User: A tryptophan sits on a helix of this target, a lipocalin/cytosolic fatty-acid binding domain-containing protein from Daphnia. How does my nanobody meet the surface around it?

Target: MTKFEGTFTNFKNEKLDEFYSAIGIPWVARKMMTASSPTIEISKKDDKWTIKTSTLMSSTSNTFQLGEEYEETMMGGRSIKNTATVEDNKMTISSQSDRGKSQRVMEFSDDGFIMTMTHEKTDIVAVRHFKRT

Starting nanobody: QVQLQESGGGLVQAGGSLRLSCAASGSIISDYISGWYRQAPGKQRELVAVIFGRTTIYADSVKGRFTISRDNAKNTVYLQMDSLRPEDTAVYYCNAVSVKDLFKEYWGQGTQVTVSS

Folding the sequences together gives this model.
Amino acid sequence: MTKFEGTFTNFKNEKLDEFYSAIGIPWVARKMMTASSPTIEISKKDDKWTIKTSTLMSSTSNTFQLGEEYEETMMGGRSIKNTATVEDNKMTISSQSDRGKSQRVMEFSDDGFIMTMTHEKTDIVAVRHFKRT
Amino acid sequence: QVQLQESGGGLVQAGGSLRLSCAASGSIISDYISGWYRQAPGKQRELVAVIFGRTTIYADSVKGRFTISRDNAKNTVYLQMDSLRPEDTAVYYCNAVSVKDLFKEYWGQGTQVTVSS
């Protein structure tokens, strides 16, 4: 049985700066965003999931039910609309914002998860690696 | 909407120091990701230093020599440049990026720094 709950720390990224650049994030902001190694805490109570994300610049918490749209405020003041689903060992967060549609696929293991990030405006695929702590 | 005005540039001998100021008006500078860029003749503009909140980031070429700071009471961002070298010669630009308005960028007019050998 896949364990999605836990605390996870980012330790490796691939093509993250290139990805942010392709979707229009200015260089100064990208430097701050890519230097941050976020910590993600995932918990579940009944049908409600909570994802807390902590970075050098901010800490956010979002509580949602699978399949139900929820709103997340990103750095830059961007409001994005998310729908999260779970299948097997994967949680998928599908997002819509003024910058377009994107997706974060988190594939879980005992050691942590790998997040694959895509956006409709680029062929660049970013990957963030998280270890369970 | 923020407006940025650089000052403090000039001519200095190698090994010397300068302090650049970026005075902000129209908005609170601490609400922005603030940075310094430089552009030497014939070269691409490059990032020098960035500050937001308590976090600072520096280009490798200036680490240990340059310090970015912010004085919230004066609504001003500073770049202290020590141990200056001729290769630091450039026009230095202040930049601010809104974290609340879709990462909109604002630039100062630039200030010349010339380091003589």
């Amino acid at each position: 049985m896949t364990k999605f709950e836990g605390t996870f720390t980012n330790f490796k990224n691939e093509k993250l700066d290139e990805f942010y650049s392709a979707i229009g994030i200015p260089w100064v902001a990208r430097k701050m965003m890519t230097a941050s190694s976020p910590t993600i805490e995932i918990s579940k109570k009944d049908d409600k999931w909570t994802i807390k994300t902590s970075t050098l610049m901010s800490s956010t918490s979002n509580t949602f039910q699978l399949g139900e749209e929820y709103e997340e405020t990103m750095m830059g003041g961007r409001s994005i609309k998310n729908t999260a689903t779970v299948e097997d060992n994967k949680m998928t967060i599908s997002s819509q914002s003024d910058r377009g549609k994107s997706q974060r696929v988190m594939e879980f293991s005992d050691d942590g998860f790998i997040m694959t990030m895509t956006h409709e405006k680029t062929d660049i695929v970013a990957v963030r690696h998280f270890k369970r702590t | 909407q923020v407006q940025l005005q650089e000052s403090g540039g000039g001519l200095v001998q190698a090994g010397g120091s300068l302090r650049l100021s970026c005075a902000a008006s129209g908005s609170i500078i601490s609400d922005y990701i603030s940075g310094w860029y430089r552009q030497a003749p014939g070269k691409q503009r490059e990032l020098v230093a960035v500050i937001f909140g308590r976090t600072t980031i520096y280009a490798d070429s200036v680490k240990g020599r340059f310090t970015i700071s912010r004085d919230n009471a004066k609504n001003t961002v500073y770049l202290q440049m020590d141990s200056l070298r001729p290769e630091d010669t450039a026009v230095y630009y202040c930049n601010a990026v809104s974290v609340k308005d879709l990462f909109k960028e604002y630039w100062g007019q630039g200030t010349q720094v010339t380091v003589s050998s």

Expert: The structures here are computed, and every verdict on binding is a prediction from a modelled interface, not a measurement. Numbering is sequential along each chain, not by an antibody scheme.

That tryptophan, target Trp27, lies against the binder's framework residues Tyr37 and Leu47. Its neighbour Val28 is surrounded by binder Ile33, Tyr37, Val50 and Val97, with Tyr37 also hydrogen-bonding to its backbone. The binder's CDR2 loop covers target Met32, while CDR3 reaches the target loop around Met75.

User: What does V97I do in CDR3?

Expert: It ranks lower than the start, which remains our reference, the best design so far. The valine rests against target Pro26 and Val28, whereas isoleucine yields no reliable pose. There may be little room for an extra carbon.

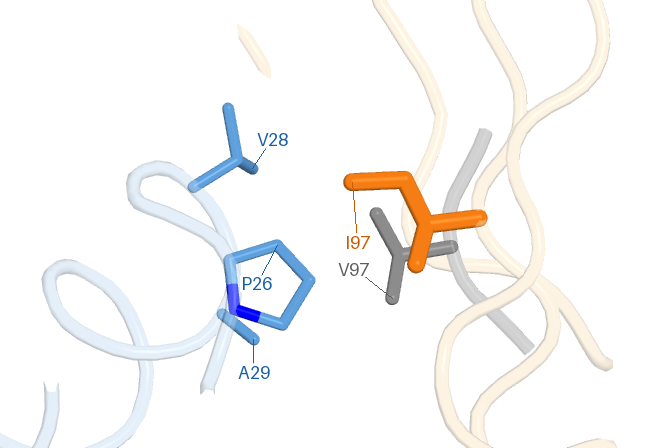
V97I beside target Pro26, Val28 and Ala29, with the old side chain gray, the new one orange and target residues blue. Each close-up shows one of several predicted models, with close polar atoms joined by dashes; the discussion ignores those that don't recur across predictions.

User: And F103W, further along that loop?

Expert: This design ranks higher and becomes the reference. Tryptophan keeps the phenylalanine's contacts with target Ile25, Pro26, Ala29, Met75 and Gly76, and adds Met33. The larger ring probably covers enough nonpolar surface to offset losses elsewhere, including binder Tyr37's hydrogen bond.

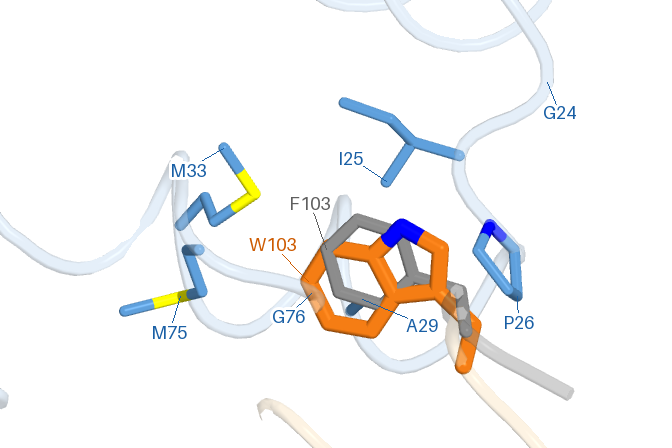
F103W with target Gly24, Ile25, Pro26, Ala29, Met33, Met75 and Gly76.

User: What about G53K, R54K and K100L together?

Expert: The combination ranks lower. In CDR2, Lys53 gains a faint contact with target Met57, but position 54 stops brushing target Thr55 and Leu56. In CDR3, Leu100 grazes target Gly76, where lysine also reached Gly77. Binder Phe52 gains target Met75, while binder Leu102 loses target Arg78. No single substitution can be blamed.

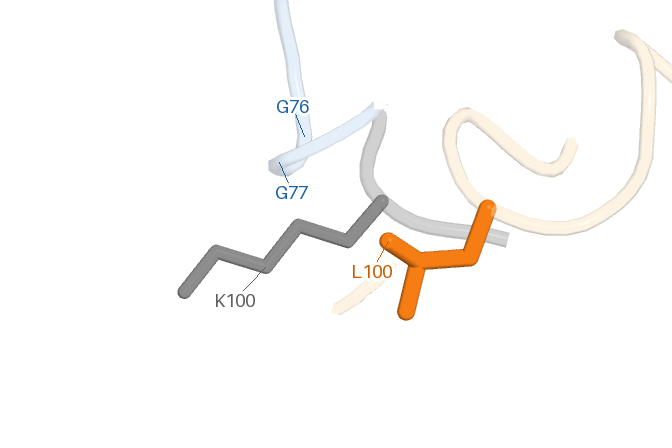
K100L near target Gly76 and Gly77.

User: How does S34F in CDR1 fare?

Expert: It ranks far higher and joins F103W in the reference. Serine has no lasting target contact, and phenylalanine only grazes target Val28, so direct contact hardly explains the gain. The pose shifts, however: binder Ile33 reaches target Met57, binder Leu47 meets target Val28, and Tyr37 regains its hydrogen bond. Binder Val50 leaves target Met32, and binder Val99 loses its backbone hydrogen bonds to target Gly76 and Gly77. The ring may act indirectly, reseating the nanobody on the helix.

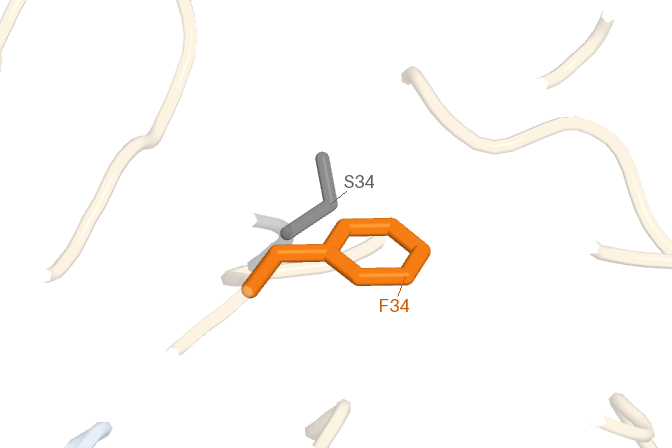
S34F, with no target residue close enough to be drawn.

User: What happens with F52H in CDR2?

Expert: Histidine ranks lower. Phenylalanine spans target Met32, Leu56 and Met57, while the smaller, more polar ring keeps only the methionines and probably suits this greasy patch less well. Binder Tyr37 also loses its packing against target Val28.

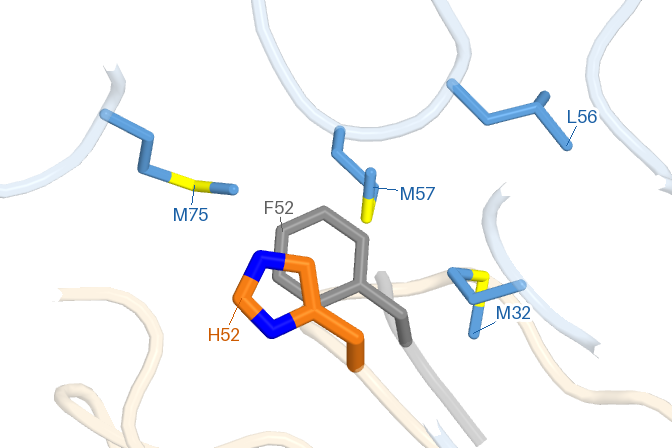
F52H with target Met32, Leu56, Met57 and Met75.

User: And V97Y?

Expert: That ranks far lower. In the reference, the valine nestles against target Pro26, Val28 and Ala29. With tyrosine no dependable pose emerges, again suggesting a tight space.

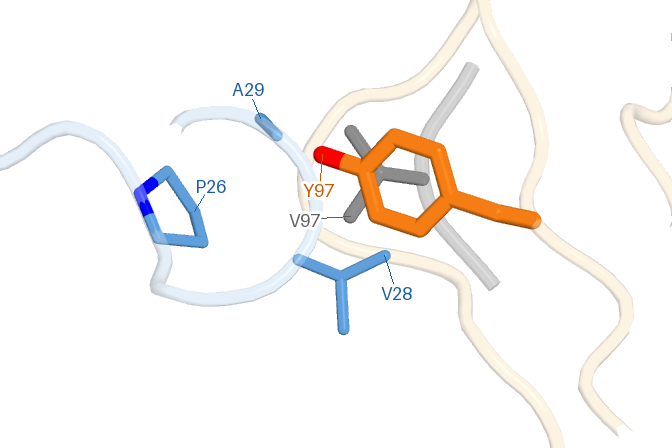
V97Y with target Pro26, Val28 and Ala29.

User: What does F52V give?

Expert: A design that ranks far lower. Valine still meets target Met32 and Met57 but misses Leu56. Binder Thr55 trades target Met32 for Leu56, and binder Leu47 and Lys100 lose target Val28 and Met75, respectively. A short branched side chain seems unable to cover what the ring does.

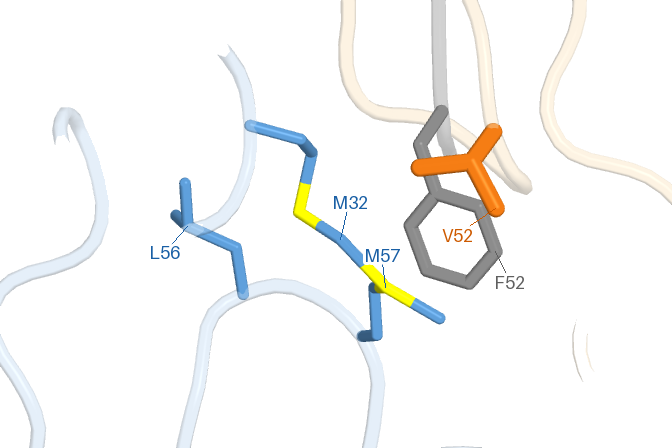
F52V beside target Met32, Leu56 and Met57.

User: How about I33D in CDR1?

Expert: Aspartate ranks far lower. Isoleucine lies among target Val28, Ala29, Met32 and Met57, and the variant cannot be placed with confidence. Burying a charge among those nonpolar side chains is likely to be costly.

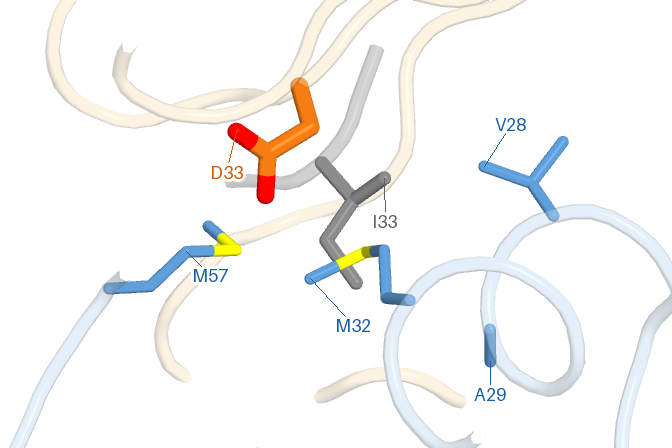
I33D with target Val28, Ala29, Met32 and Met57.

User: And I33R with K100Y and D101L?

Expert: Together they rank far lower, with no reliable pose. Arginine puts a charge in the isoleucine's nonpolar site, tyrosine replaces a lysine lying against target Met75, and leucine removes binder Asp101's salt bridge to target Arg99. The buried charge and the lost bridge are both plausible causes, but neither is isolated.

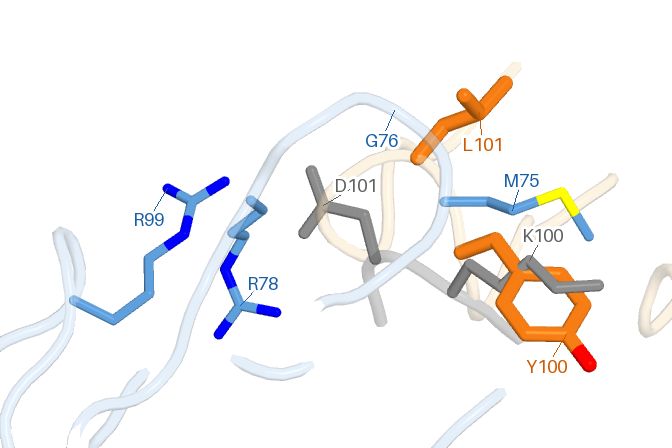
K100Y and D101L laid onto the earlier design's pose, with target Met75, Gly76, Arg78 and Arg99.

User: Where does F52W land?

Expert: It ranks lower than the reference. Tryptophan keeps target Met32 and Met57 and exchanges Leu56 for Met75. Nearby, binder Ile33 loses target Met32, binder Val99 loses target Met57, and binder Val50 swaps target Lys31 for Met32. The bigger ring may disturb its neighbours.

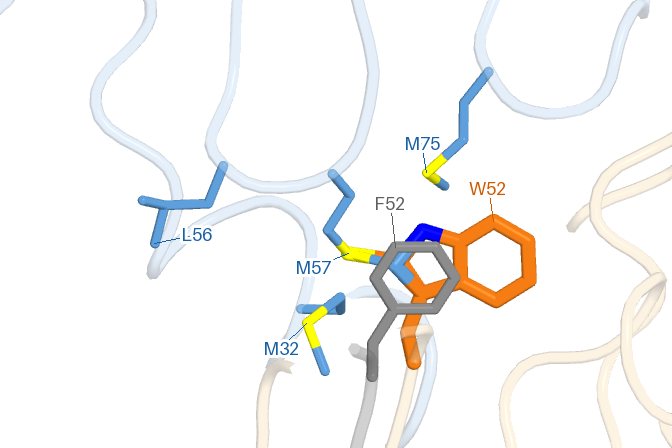
F52W with target Met32, Leu56, Met57 and Met75.

User: What of I33M, W103Q and K104L?

Expert: This set ranks far lower, and its pose is uncertain. In the reference, binder Trp103 now lies against target Ile23, Gly24, Ile25 and Arg99 and hydrogen-bonds to the Ile23 backbone, while binder Lys104 only brushes Arg99. Losing the broad ring could matter, as could replacing branched Ile33 with flexible methionine against the helix. Their effects cannot be separated.

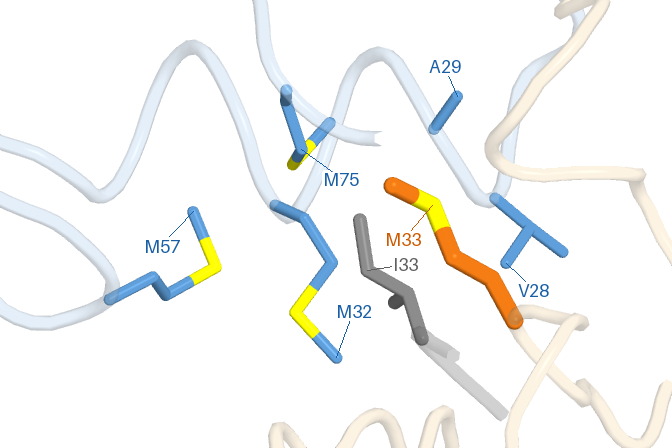
I33M with target Val28, Ala29, Met32, Met57 and Met75.

User: What does G35M do in CDR1?

Expert: Methionine ranks far lower. The glycine just touches target Val28, and the variant has no trustworthy pose. Having no side chain here may leave the room that Val28 needs.

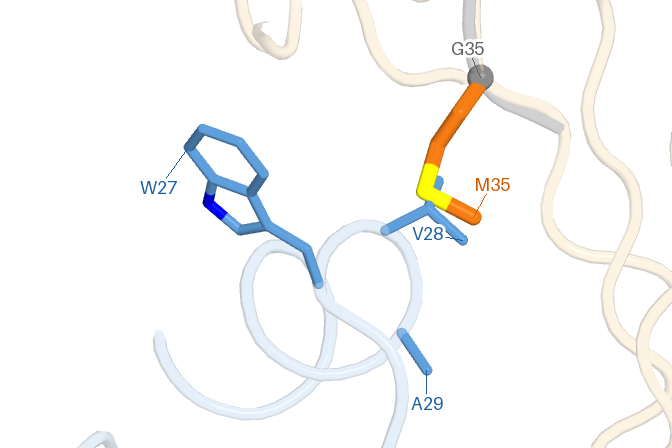
G35M laid onto the earlier design's pose, with target Trp27, Val28 and Ala29.

User: And F34W, N95F and V97I combined?

Expert: The design ranks far lower. Position 34 loses its slight contact with target Val28, while Phe95 in CDR3 presses on Val28 where asparagine only grazed it. Ile97 keeps Val28 but loses target Pro26 and Ala29. The pose shifts, bringing binder Arg45 to target Trp27, and binder Glu105 replaces Tyr37 in bonding to the Val28 backbone. The combined bulk may crowd the helix out of position.

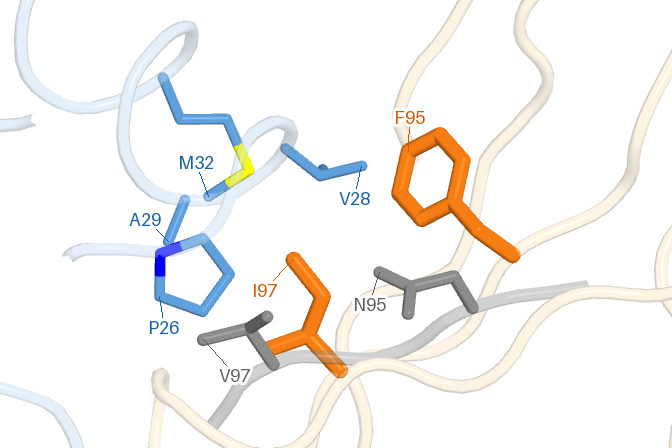
V97I and N95F with target Pro26, Val28, Ala29 and Met32.

User: How do V50N, V97A and D101R fare?

Expert: They rank far lower, and no dependable pose appears. Binder Val50, which meets target Val28 and Lys31, turns polar. Alanine offers less surface to target Pro26, Val28 and Ala29, and arginine replaces the acidic partner of target Arg99 with a like charge. Any of these could contribute.

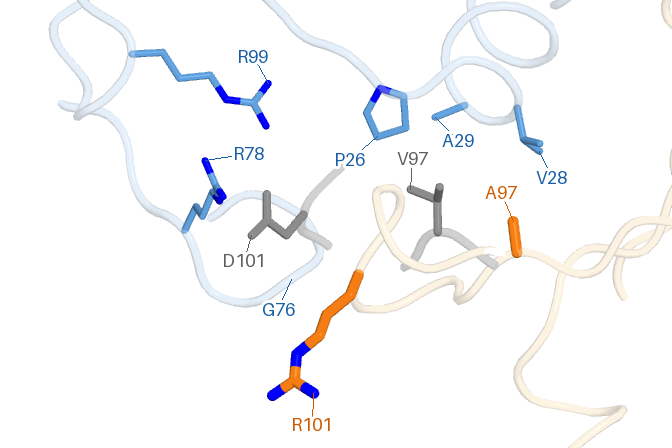
V97A and D101R with target Pro26, Val28, Ala29, Gly76, Arg78 and Arg99.

User: What about N95L alone?

Expert: Leucine ranks far lower. It makes fuller contact with target Val28 than asparagine does, and binder Arg45 gains target Trp27. But binder Tyr37 loses its hydrogen bond, and binder Leu47 and Val50 lose target Val28 and Lys31, respectively. Closer contact at one position seems to unsettle the surrounding fit.

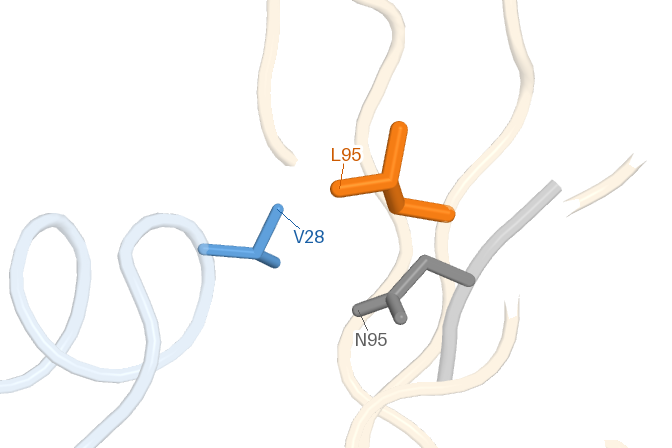
N95L beside target Val28.

User: And F52H with K100Y and L102P?

Expert: This design ranks higher, and all three substitutions enter the reference. His52 keeps target Met32 and Met57 but not Leu56. Tyr100 and Pro102 meet target Met75 and Met33, respectively, as their predecessors do, and binder Asp101 gains contact with target Arg78. Since F52H alone ranks lower, the gain probably involves one or both CDR3 substitutions. Proline might stiffen the loop and tyrosine might cover the methionine better, but neither is isolated.

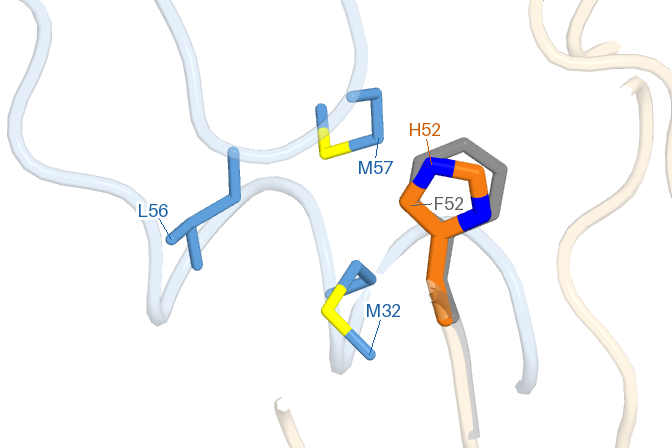
F52H with target Met32, Leu56 and Met57.

User: What does F34G do?

Expert: Glycine ranks far lower, so Phe34 stays. Either residue only skims target Val28. Binder Val97 loses target Pro26 and binder Val50 gains target Met32, small changes that hardly explain so large a drop. The ring may support the binder's own loops.

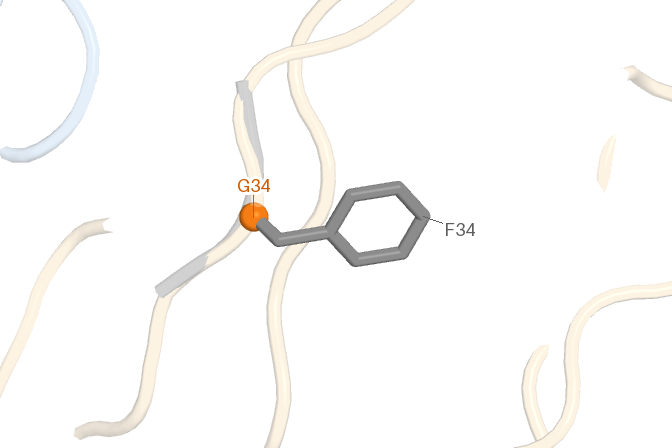
F34G, with no target residue near enough to be drawn.

User: Which design is best overall?

Expert: The one carrying S34F, F52H, K100Y, L102P and F103W. It ranks far higher than the start, and its interface is predicted with confidence.

Its sequence: QVQLQESGGGLVQAGGSLRLSCAASGSIISDYIFGWYRQAPGKQRELVAVIHGRTTIYADSVKGRFTISRDNAKNTVYLQMDSLRPEDTAVYYCNAVSVYDPWKEYWGQGTQVTVSS

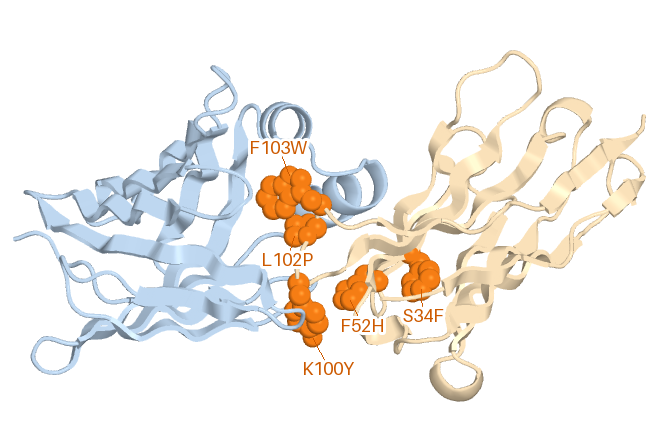
The whole final complex, with the target pale blue, the binder pale orange and side chains that differ from the start as orange spheres.

User: So what does this target want from a binder?

Expert: The predictions favor a closely fitted nonpolar cradle for the target helix bearing Trp27, Val28 and Met32. Binder Ile33, Leu47, Val50 and Val97 supply it, with Tyr37 bonding to the helix backbone and Phe34 apparently helping indirectly. At binder position 52 they favor a medium-sized ring: phenylalanine leads the single substitutions, and histidine is accommodated alongside Tyr100 and Pro102. In CDR3, they favor Trp103 against the target loop from Ile23 to Ile25, and the best design retains Asp101, which forms salt bridges with target Arg78 and Arg99.

They disfavor charge at binder position 33, a small residue at 34 or 52, and extra bulk at 35, 95 or 97, where target Val28 seems to leave little room.